Substitutions in a minibinder against a thioredoxin-like protein

The binder covered a surface made mostly of loops, with a strand and parts of helices alongside, on a thioredoxin-like fold domain-containing protein from a Chloroflexota bacterium. The patch was largely aliphatic and aromatic, but also included a lysine, an arginine and a glutamine.

Target sequence: MIQIKILSYKSPQRYAVRRTLTAAQNELQKTCPAMAVEVSEVKQLSEMLTYTPVVILPSLVINEKLVCIGRFPRKDEVITWLQEAMTRQD

Starting binder, 91 residues: GKISFKNMIESFKLQAKEYLKENRDNENLSAEKLASYFKRLIKGFNEIMKKQYSEKARKRFKRIVFRLFLKLVKEIVPGIDVEELERLINQ

Predicted complex (target, then binder):
């Protein structure tokens, strides 16, 4: 199970990131049907600080790794990060 | 993608503001503790920024957020000696 956490105080930012995550997941499901992903949101600074001492938003955490800092991820980047996460679960 | 300079400033502001609000009723809060906090936070931001921003831009960032931090301290924790805080940060 790949764990994805969206870090942002702002609902529009979280929605935009979710949309990109969904598009990447849908594309990868075509070739990796066993891929299992759980997406959650982090909305409080105290929890964000468990991932990074410097909070710049929006940010994205995949399997405890901060992969995207202070910007919106692109679909192609998410695909790459999910593929990397799947190889580490071998 | 590049983290914008404006986003760096806003992110510093939000993180510093929350720290001050969380700690404003702590009787052990002092200019020395706040100076240490500012130095740690700016060091963290600088590590992220140096991947994308010149030393000149990082010095400009530090000057901007330093003035912002002093303003936030005056507004949120008015019992702190801001002149002492300024000296400790510049030491």
């Amino acid at each position: 199970m790949i764990q994805i956490k969206i870090l942002s105080y702002k609902s529009p930012q979280r929605y935009a990131v979710r949309r990109t995550l969904t598009a990447a997941q849908n594309e990868l499901q075509k070739t990796c049907p066993a891929m299992a992903v759980e997406v959650s949101e982090v909305k409080q600074l105290s929890e964000m600080l468990t991932y990074t001492p410097v909070v710049i938003l929006p940010s994205l955490v995949i399997n405890e790794k901060l992969v995207c800092i202070g910007r919106f991820p692109r679909k192609d980047e998410v695909i790459t990060w999910l593929q990397e996460a799947m190889t580490r679960q071998d | 993608g590049k983290i914008s300079f404006k986003n760096m400033i806003e992110s510093f502001k939000l993180q510093a503001k929350e720290y001050l609000k969380e700690n404003r009723d702590n009787e052990n809060l002092s200019a020395e503790k706040l100076a240490s906090y500012f130095k740690r936070l700016i060091k963290g931001f600088n590590e992220i920024m140096k991947k994308q921003y010149s030393e000149k831009a990082r010095k400009r960032f530090k000057r901007i957020v330093f003035r912002l931090f002093l303003k936030l301290v005056k507004e949120i924790v008015p019992g702190i000696d801001v002149e002492e805080l300024e000296r400790l940060i510049n030491q």

Every structure and outcome here reflects a computed view of the interface, and none was measured in an experiment. The binder faced the target with its N-terminal loop and first two helices, and each design was made from the best design so far. Target residues are identified as such, and all others belong to the binder.

Design 1 was Phe45Tyr/Ile48Glu, at two second-helix positions that both rested on target Val54 and Ile56. It was predicted to bind more weakly than the start. Tyr45 kept both contacts and added a hydrogen bond to the target's Val55 backbone, while Glu48 retained only target Ile56. Placing a carboxylate against hydrophobic side chains may have cost more than the new bond returned.

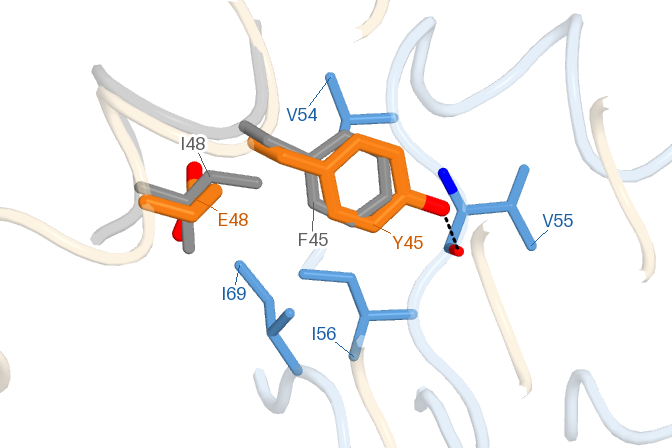
Phe45Tyr/Ile48Glu near target Val54, Val55 and Ile56, with old side chains in gray, new ones in orange and target residues in blue. Here and below, any dashes link polar atoms that lie close in one sampled model; a bond that most other predictions lack is treated as absent in the text.

Design 2 carried Asn7Asp/Gly44Ala. Asn7, in the first helix, had hydrogen-bonded to the backbone of target Leu57 and Gly70, and Gly44, in the second, had grazed target Val54. The calculation strongly disfavored the pair. Asp7 lost both bonds, and Ala44 made only glancing contact. Aspartate lacks the amide's hydrogen-bond donor, which this site probably needed in the starting pose.

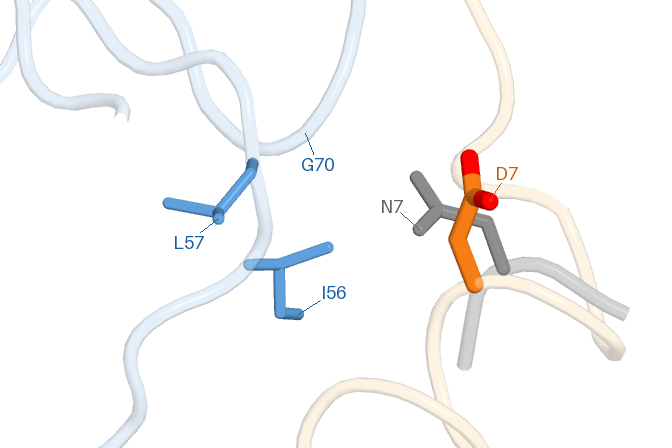
Asn7Asp beside target Ile56, Leu57 and Gly70.

In design 3, Gln15Ile/Ile48Met, first-helix Gln15 had lain against target Val55 and hydrogen-bonded to the backbone of target Pro53 and Val55, while Ile48 had covered target Val54 and Ile56. The substitutions were expected to reduce affinity greatly. The binder could not be placed reliably, so there were no contacts to interpret, although isoleucine cannot make glutamine's side-chain hydrogen bonds.

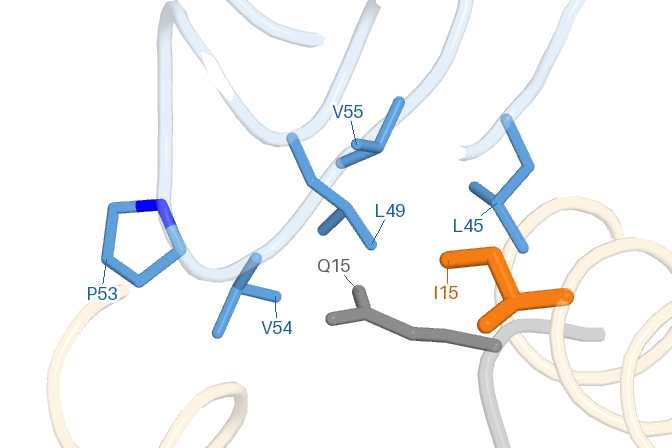
Gln15Ile with target Leu45, Pro53, Val54 and Val55.

Design 4, Gln15Leu/Glu47Lys, replaced the same backbone-bonding glutamine and a second-helix glutamate with no lasting target contact. It was predicted to diminish binding. Leu15 nestled against target Leu45, Val54 and Val55, and Ser11 picked up a bond to the target's Val55 backbone. Wider hydrophobic contact apparently did not make up for the amide.

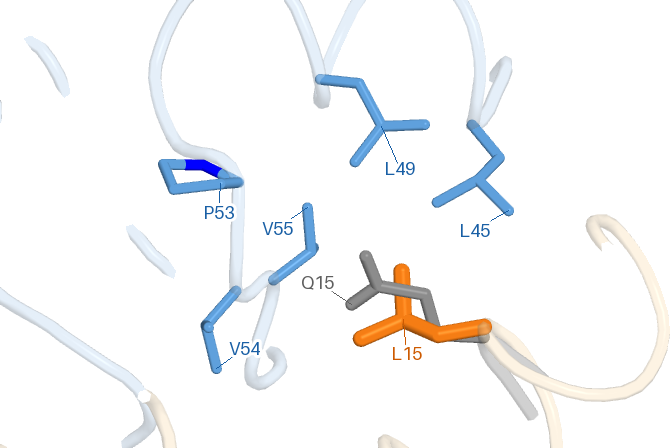
Gln15Leu among target Leu45, Val54 and Val55.

Design 5 was Ile3Tyr/Leu41Trp. Ile3, in the N-terminal loop, had leaned on target Ile56 and Ile69, and second-helix Leu41 had only brushed target Pro53. Binding was predicted to be much weaker. The binder shifted, with Trp41 on target Val54 and Ile56 and Tyr3 scarcely reaching target Phe72. Phe45 lost target Val54 and Ile48 lost target Ile56, suggesting that the added bulk displaced existing packing.

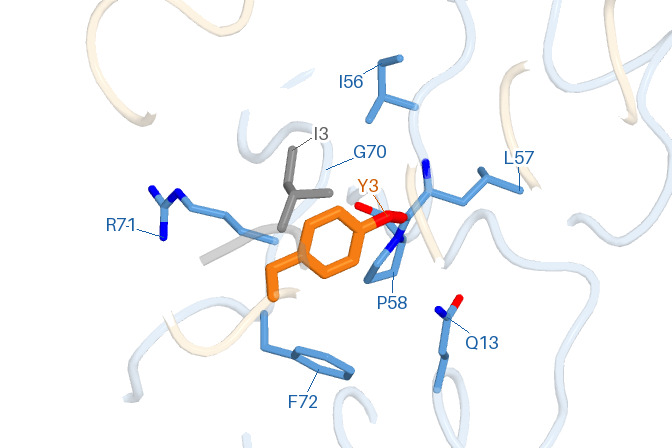
Ile3Tyr near target Ile56, Pro58 and Phe72, with the old binder laid onto the new pose.

Design 6, Gly1Val/Ile3Tyr, changed that isoleucine along with the terminal glycine, whose backbone had hydrogen-bonded to target Arg71. This was expected to hurt. Val1 lay against target Arg71 without the bond, and Tyr3 met target Ile69 and Gly70 but not target Ile56. Either loss could have contributed.

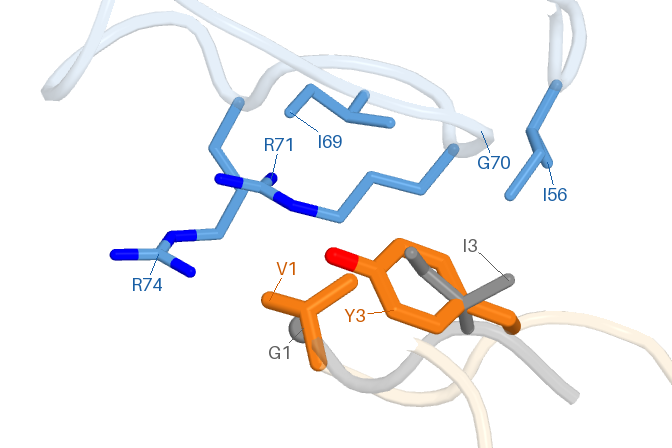
Gly1Val/Ile3Tyr alongside target Ile56, Ile69, Gly70 and Arg71.

Design 7, Met8Ala/Glu18Asp, shortened two first-helix residues that had touched target Ile56 and Leu45, respectively. The calculation disfavored it. Asp18 still reached target Leu45, but Ala8 hardly met target Ile56, and Ile3 and Gln15 each lost some packing. Uncovering the target's isoleucine was a plausible cause.

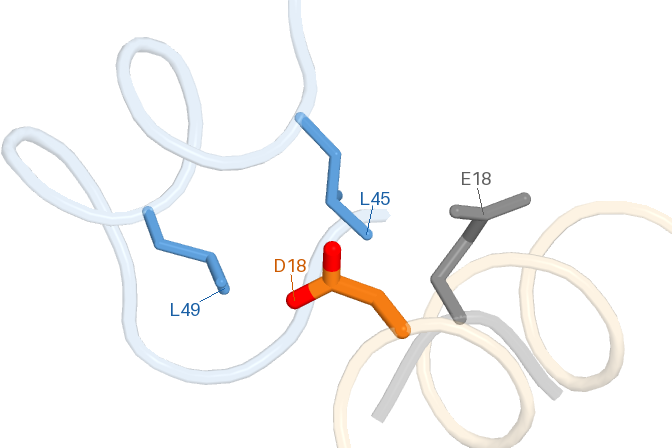
Glu18Asp next to target Leu45 and Leu49.

Design 8 introduced Ile3Leu/Asn7Ile, where Ile3 had contacted target Ile56 and Ile69 and Asn7 had bonded to the backbone of target Leu57 and Gly70. It was predicted to diminish binding sharply. Leu3 found no stable partner and Ile7 only skimmed the surface. A new salt bridge between binder Glu10 and target Lys10 seemingly could not offset the loss of both attachments.

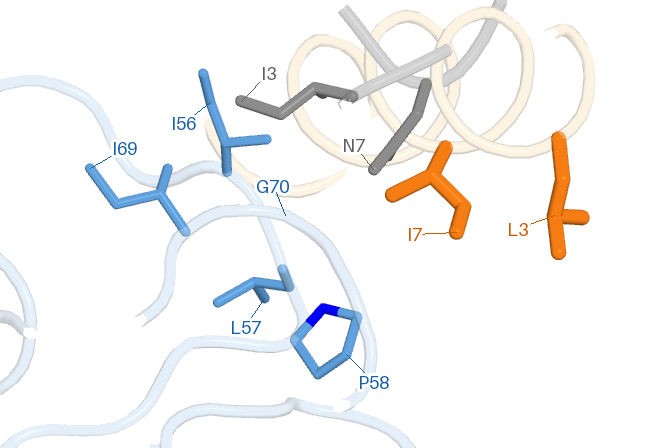
Ile3Leu/Asn7Ile with target Ile56, Leu57, Ile69 and Gly70.

Design 9 was Ser11Asp/Gly44Ala. First-helix Ser11 had rested on target Ile56, and Gly44 had grazed target Val54. The design was predicted to bind more tightly, and both substitutions were carried forward. Asp11 packed against target Leu57 and hydrogen-bonded to its backbone, probably accepting from the NH, while the Ala44 methyl met target Val54. The pose shifted: Ile3 moved onto target Pro58, Arg71 and Phe72, Asn7 lost its bond to target Leu57, and Gln15 lost its bond to target Pro53. Ala44 had also appeared in design 2, which pointed toward Asp11, but neither was tested alone.

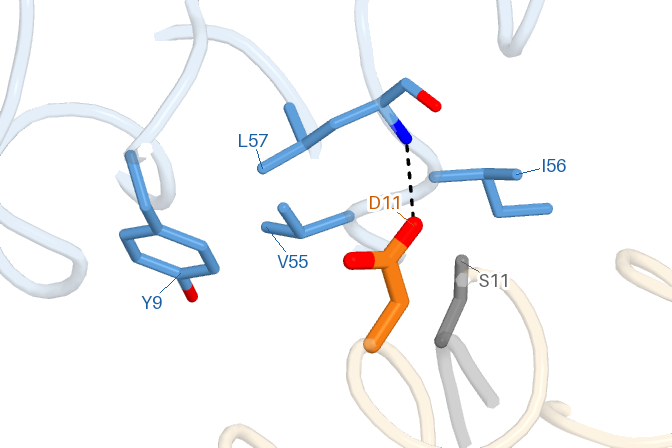
Ser11Asp beside target Tyr9, Ile56 and Leu57.

Design 10 added Glu18His/Asp25Asn. Glu18 had lain on target Leu45, and Asp25 sat in a loop without steady target contact. The pair was expected to enhance affinity, making this the best design so far. His18 kept the same partner and Asn25 gained none, so the contacts did not explain the gain. An imidazole may suit a leucine neighbor better than a carboxylate does.

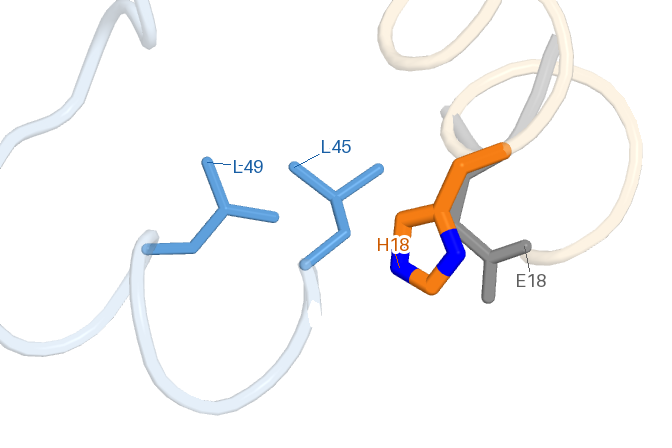
Glu18His next to target Leu45 and Leu49.

Design 11 carried Gln15His/Arg40Lys. Gln15 now touched target Leu45 and Val55 and bonded to the latter's backbone, while second-helix Arg40 had no regular target partner. The calculation heavily disfavored the design and gave no dependable pose. Perhaps the rigid ring could not reproduce glutamine's hydrogen-bond geometry.

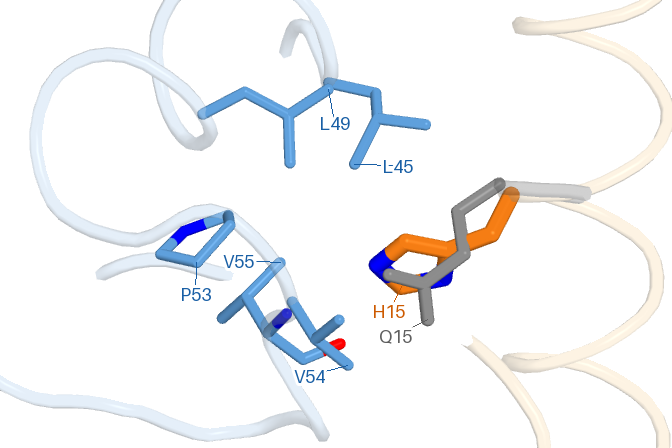
Gln15His with target Leu45, Pro53 and Val55.

Design 12, Asp11Gly/Asn25Asp, removed the side chain bonded to target Leu57 and restored the original residue in the noncontacting loop. It was predicted to bind more weakly than design 10. Gly11 made only faint contact with target Val55 and Ile56. The binder moved, Ile3 slid back to target Ile56 and Ile69, and Glu10 lost its salt bridge to target Lys10. This suggested that Asp11 helped hold the newer pose.

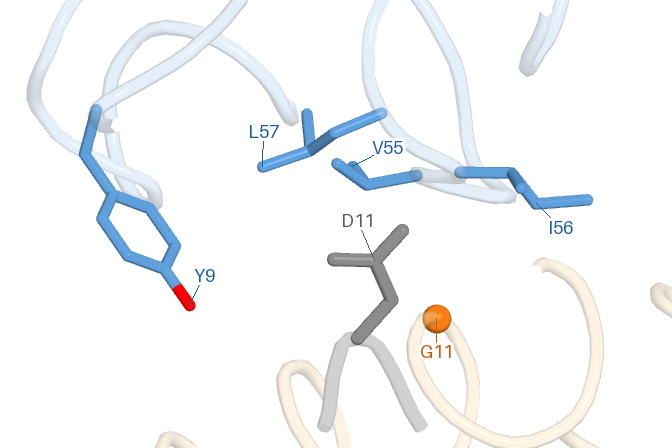
Asp11Gly near target Val55, Ile56 and Leu57.

Design 13, Asp11Ser/Gln15Asn, altered the residues bonded to the backbone of target Leu57 and Val55. It was expected to reduce affinity. Asn15 preserved the bond to target Val55 but no longer reached target Leu45, and Ser11 rested on target Ile56 without bonding to target Leu57. That missing bond seemed the likelier cause.

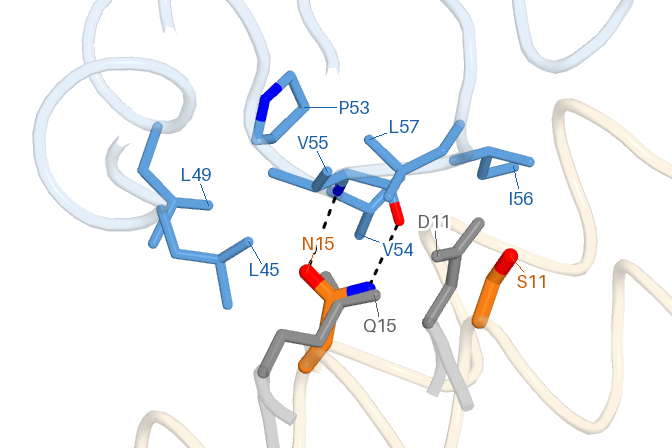
Asp11Ser/Gln15Asn along target Val54, Val55, Ile56 and Leu57.

Design 14 was Ile3Val/Ile48Val. Ile3 had contacted target Pro58, Arg71 and Phe72, and Ile48 had contacted target Ile56, Ile69 and Gly70. The pair was predicted to boost binding and was kept. Val3 retained only target Phe72, while Val48 kept all its partners. In the second helix, Gln52 gained a hydrogen bond to the target's Gly70 backbone, although Lys51 came near the similarly charged target Arg71. Smaller side chains may have let this helix settle closer.

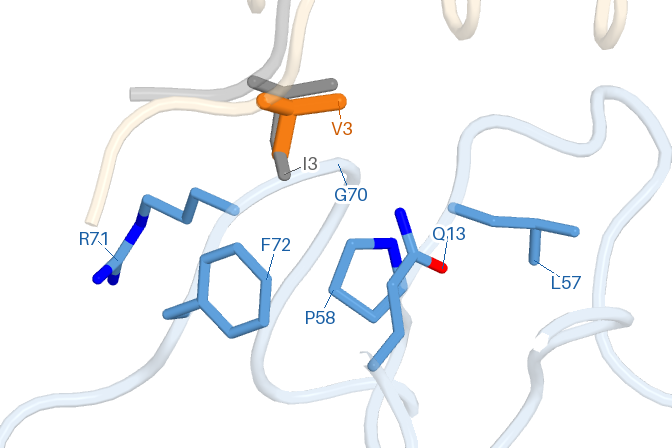
Ile3Val beside target Pro58, Arg71 and Phe72.

In design 15, Leu14Tyr/Gln15Ile, first-helix Leu14 had leaned on target Tyr9, and Gln15 had engaged target Leu45 and Val55. Predicted binding was far weaker than for design 14. Tyr14 spanned target Tyr9 and Leu45, but Ile15 touched target Val55 without a hydrogen bond, and Phe45 and Val48 lost some packing. New polar contacts from Gly1 and Asp11 did not compensate, consistent with a need for an amide at position 15.

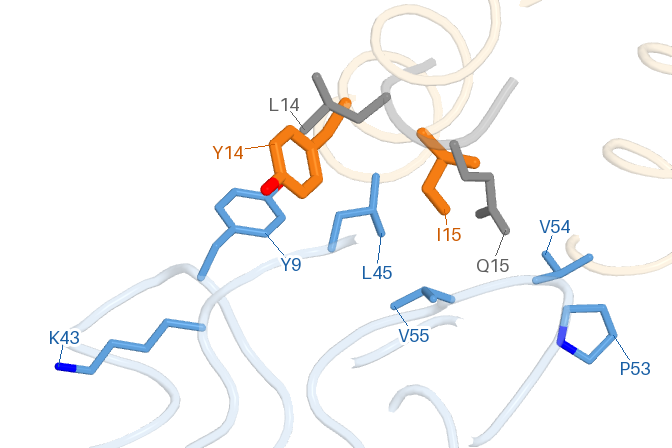
Leu14Tyr/Gln15Ile with target Tyr9, Leu45 and Val55.

Design 16 carried Val3Ile/Asn7Glu. Val3 had rested on target Phe72, and Asn7 by now only skirted target Lys10 and Gln13. The change was expected to hurt. Ile3 regained target Pro58 and Glu7 formed a salt bridge with target Lys10, but Gln52 lost its bond to target Gly70. The larger residue at position 3 may have interfered with that bond.

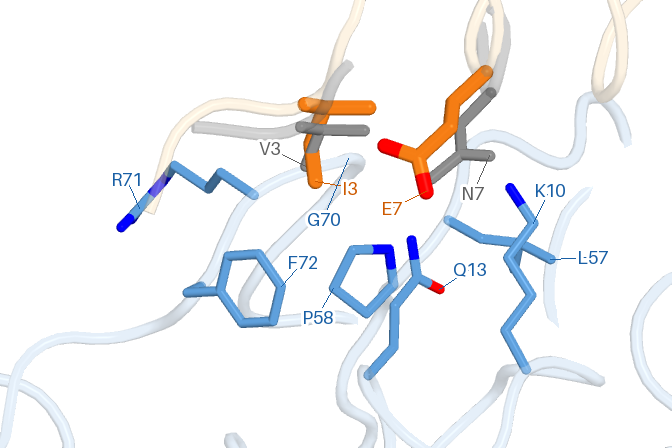
Val3Ile/Asn7Glu near target Lys10, Pro58, Gly70 and Phe72.

Design 17, Met8Phe/Gln15Asn, replaced the methionine on target Ile56 and the glutamine on target Leu45 and Val55. Predicted binding was essentially unchanged, and neither substitution was kept. Phe8 still covered target Ile56, Asn15 maintained the bond to the target's Val55 backbone, and Leu14 reached target Leu45. Each replacement appeared to do its predecessor's main job.

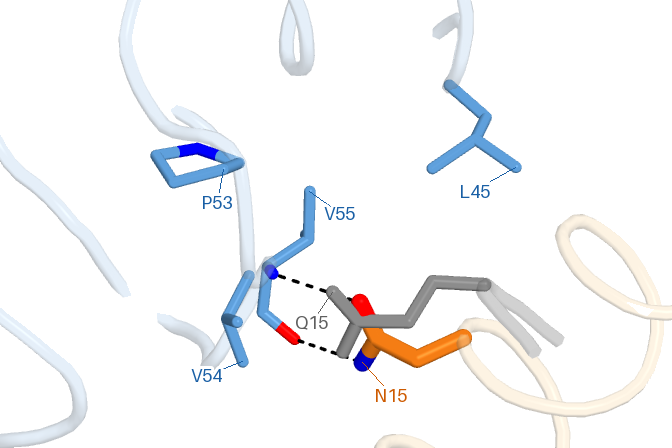
Gln15Asn beside target Leu45, Val54 and Val55.

Design 18 was Asn7Asp/Leu34Ser. Asn7 had lightly touched target Lys10 and Gln13, and second-helix Leu34 had no persistent target contact. The calculation was about neutral, leaving design 14 as the best design so far. Asp7 formed a salt bridge with target Lys10 and a hydrogen bond with target Gln13, while Ser34 stayed out of the interface. Aspartate was probably tolerated here, unlike in design 2, because Asn7 no longer had backbone bonds to lose.

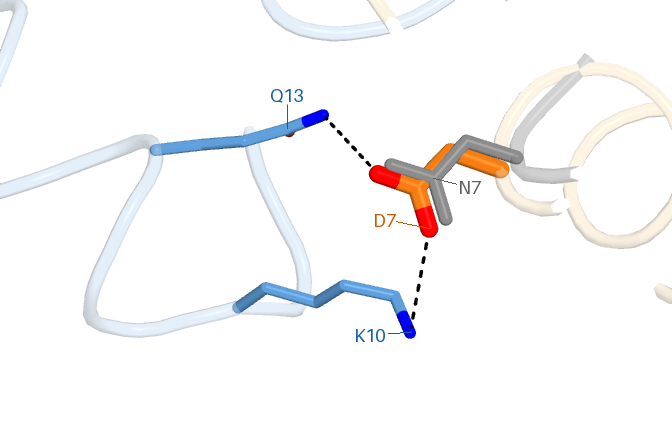
Asn7Asp with target Lys10 and Gln13.

Design 19 introduced Glu10Arg/Val48Leu. First-helix Glu10 had formed a salt bridge with target Lys10, and Val48 had sat on target Ile56, Ile69 and Gly70. The design was predicted to bind more weakly. Arg10 put a positive charge near the target's lysine, Leu48 lost target Gly70, and Met8 and Phe45 lost packing. Repulsion and a poorer fit may both have contributed.

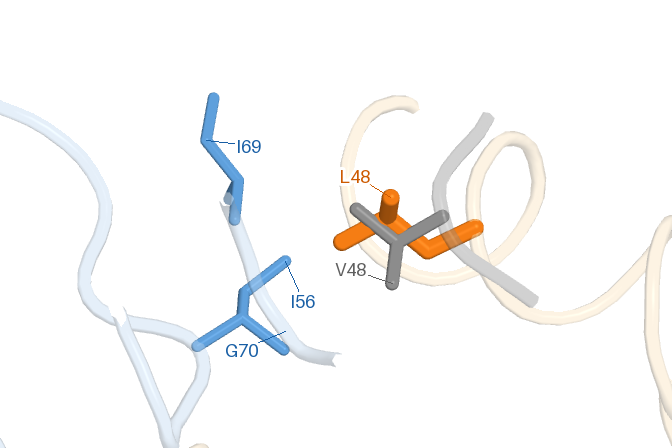
Val48Leu against target Ile56, Ile69 and Gly70.

The overall best was design 14, which carried Ile3Val/Ser11Asp/Glu18His/Asp25Asn/Gly44Ala/Ile48Val. It was predicted to bind far more tightly than the start, with a confidently modelled interface.

Final sequence: GKVSFKNMIEDFKLQAKHYLKENRNNENLSAEKLASYFKRLIKAFNEVMKKQYSEKARKRFKRIVFRLFLKLVKEIVPGIDVEELERLINQ

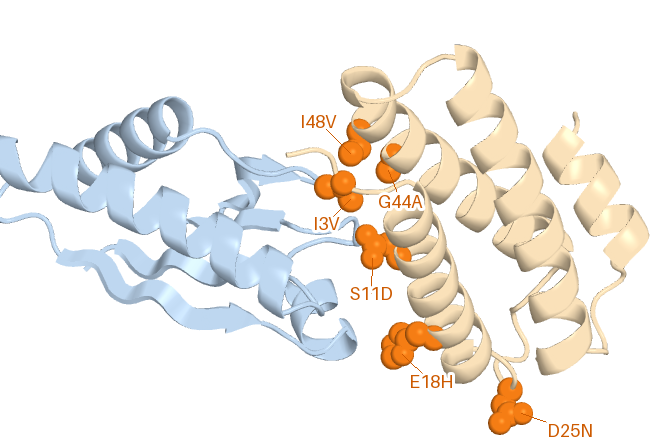
The whole final complex, with the target in pale blue, the binder in pale orange and side chains that differ from the start as orange spheres.

The predictions favored a binder that hydrogen-bonded to the target's loop backbone and covered the hydrophobic side chains around it. The bonds ran from Asp11 to target Leu57, from an amide at position 15 to target Val55, and from Gln52 to target Gly70. Met8, Leu41, Ala44, Phe45 and Val48 together covered target Val54 and Ile56, with phenylalanine apparently tolerated at position 8. Around them, Val3 met target Phe72, Leu14 met target Tyr9, His18 met target Leu45, and Glu10 paired with target Lys10.

Because substitutions came in pairs, single-position preferences remained inferences. Position 7 depended on the pose, seeming to need its amide only while it bonded to the target backbone. In the final pose, the predictions favored compact valines at positions 3 and 48. They disfavored designs with isoleucine, leucine or histidine at 15, glycine or serine in place of Asp11, tyrosine at 3, alanine at 8, glutamate at 48, or arginine facing target Lys10.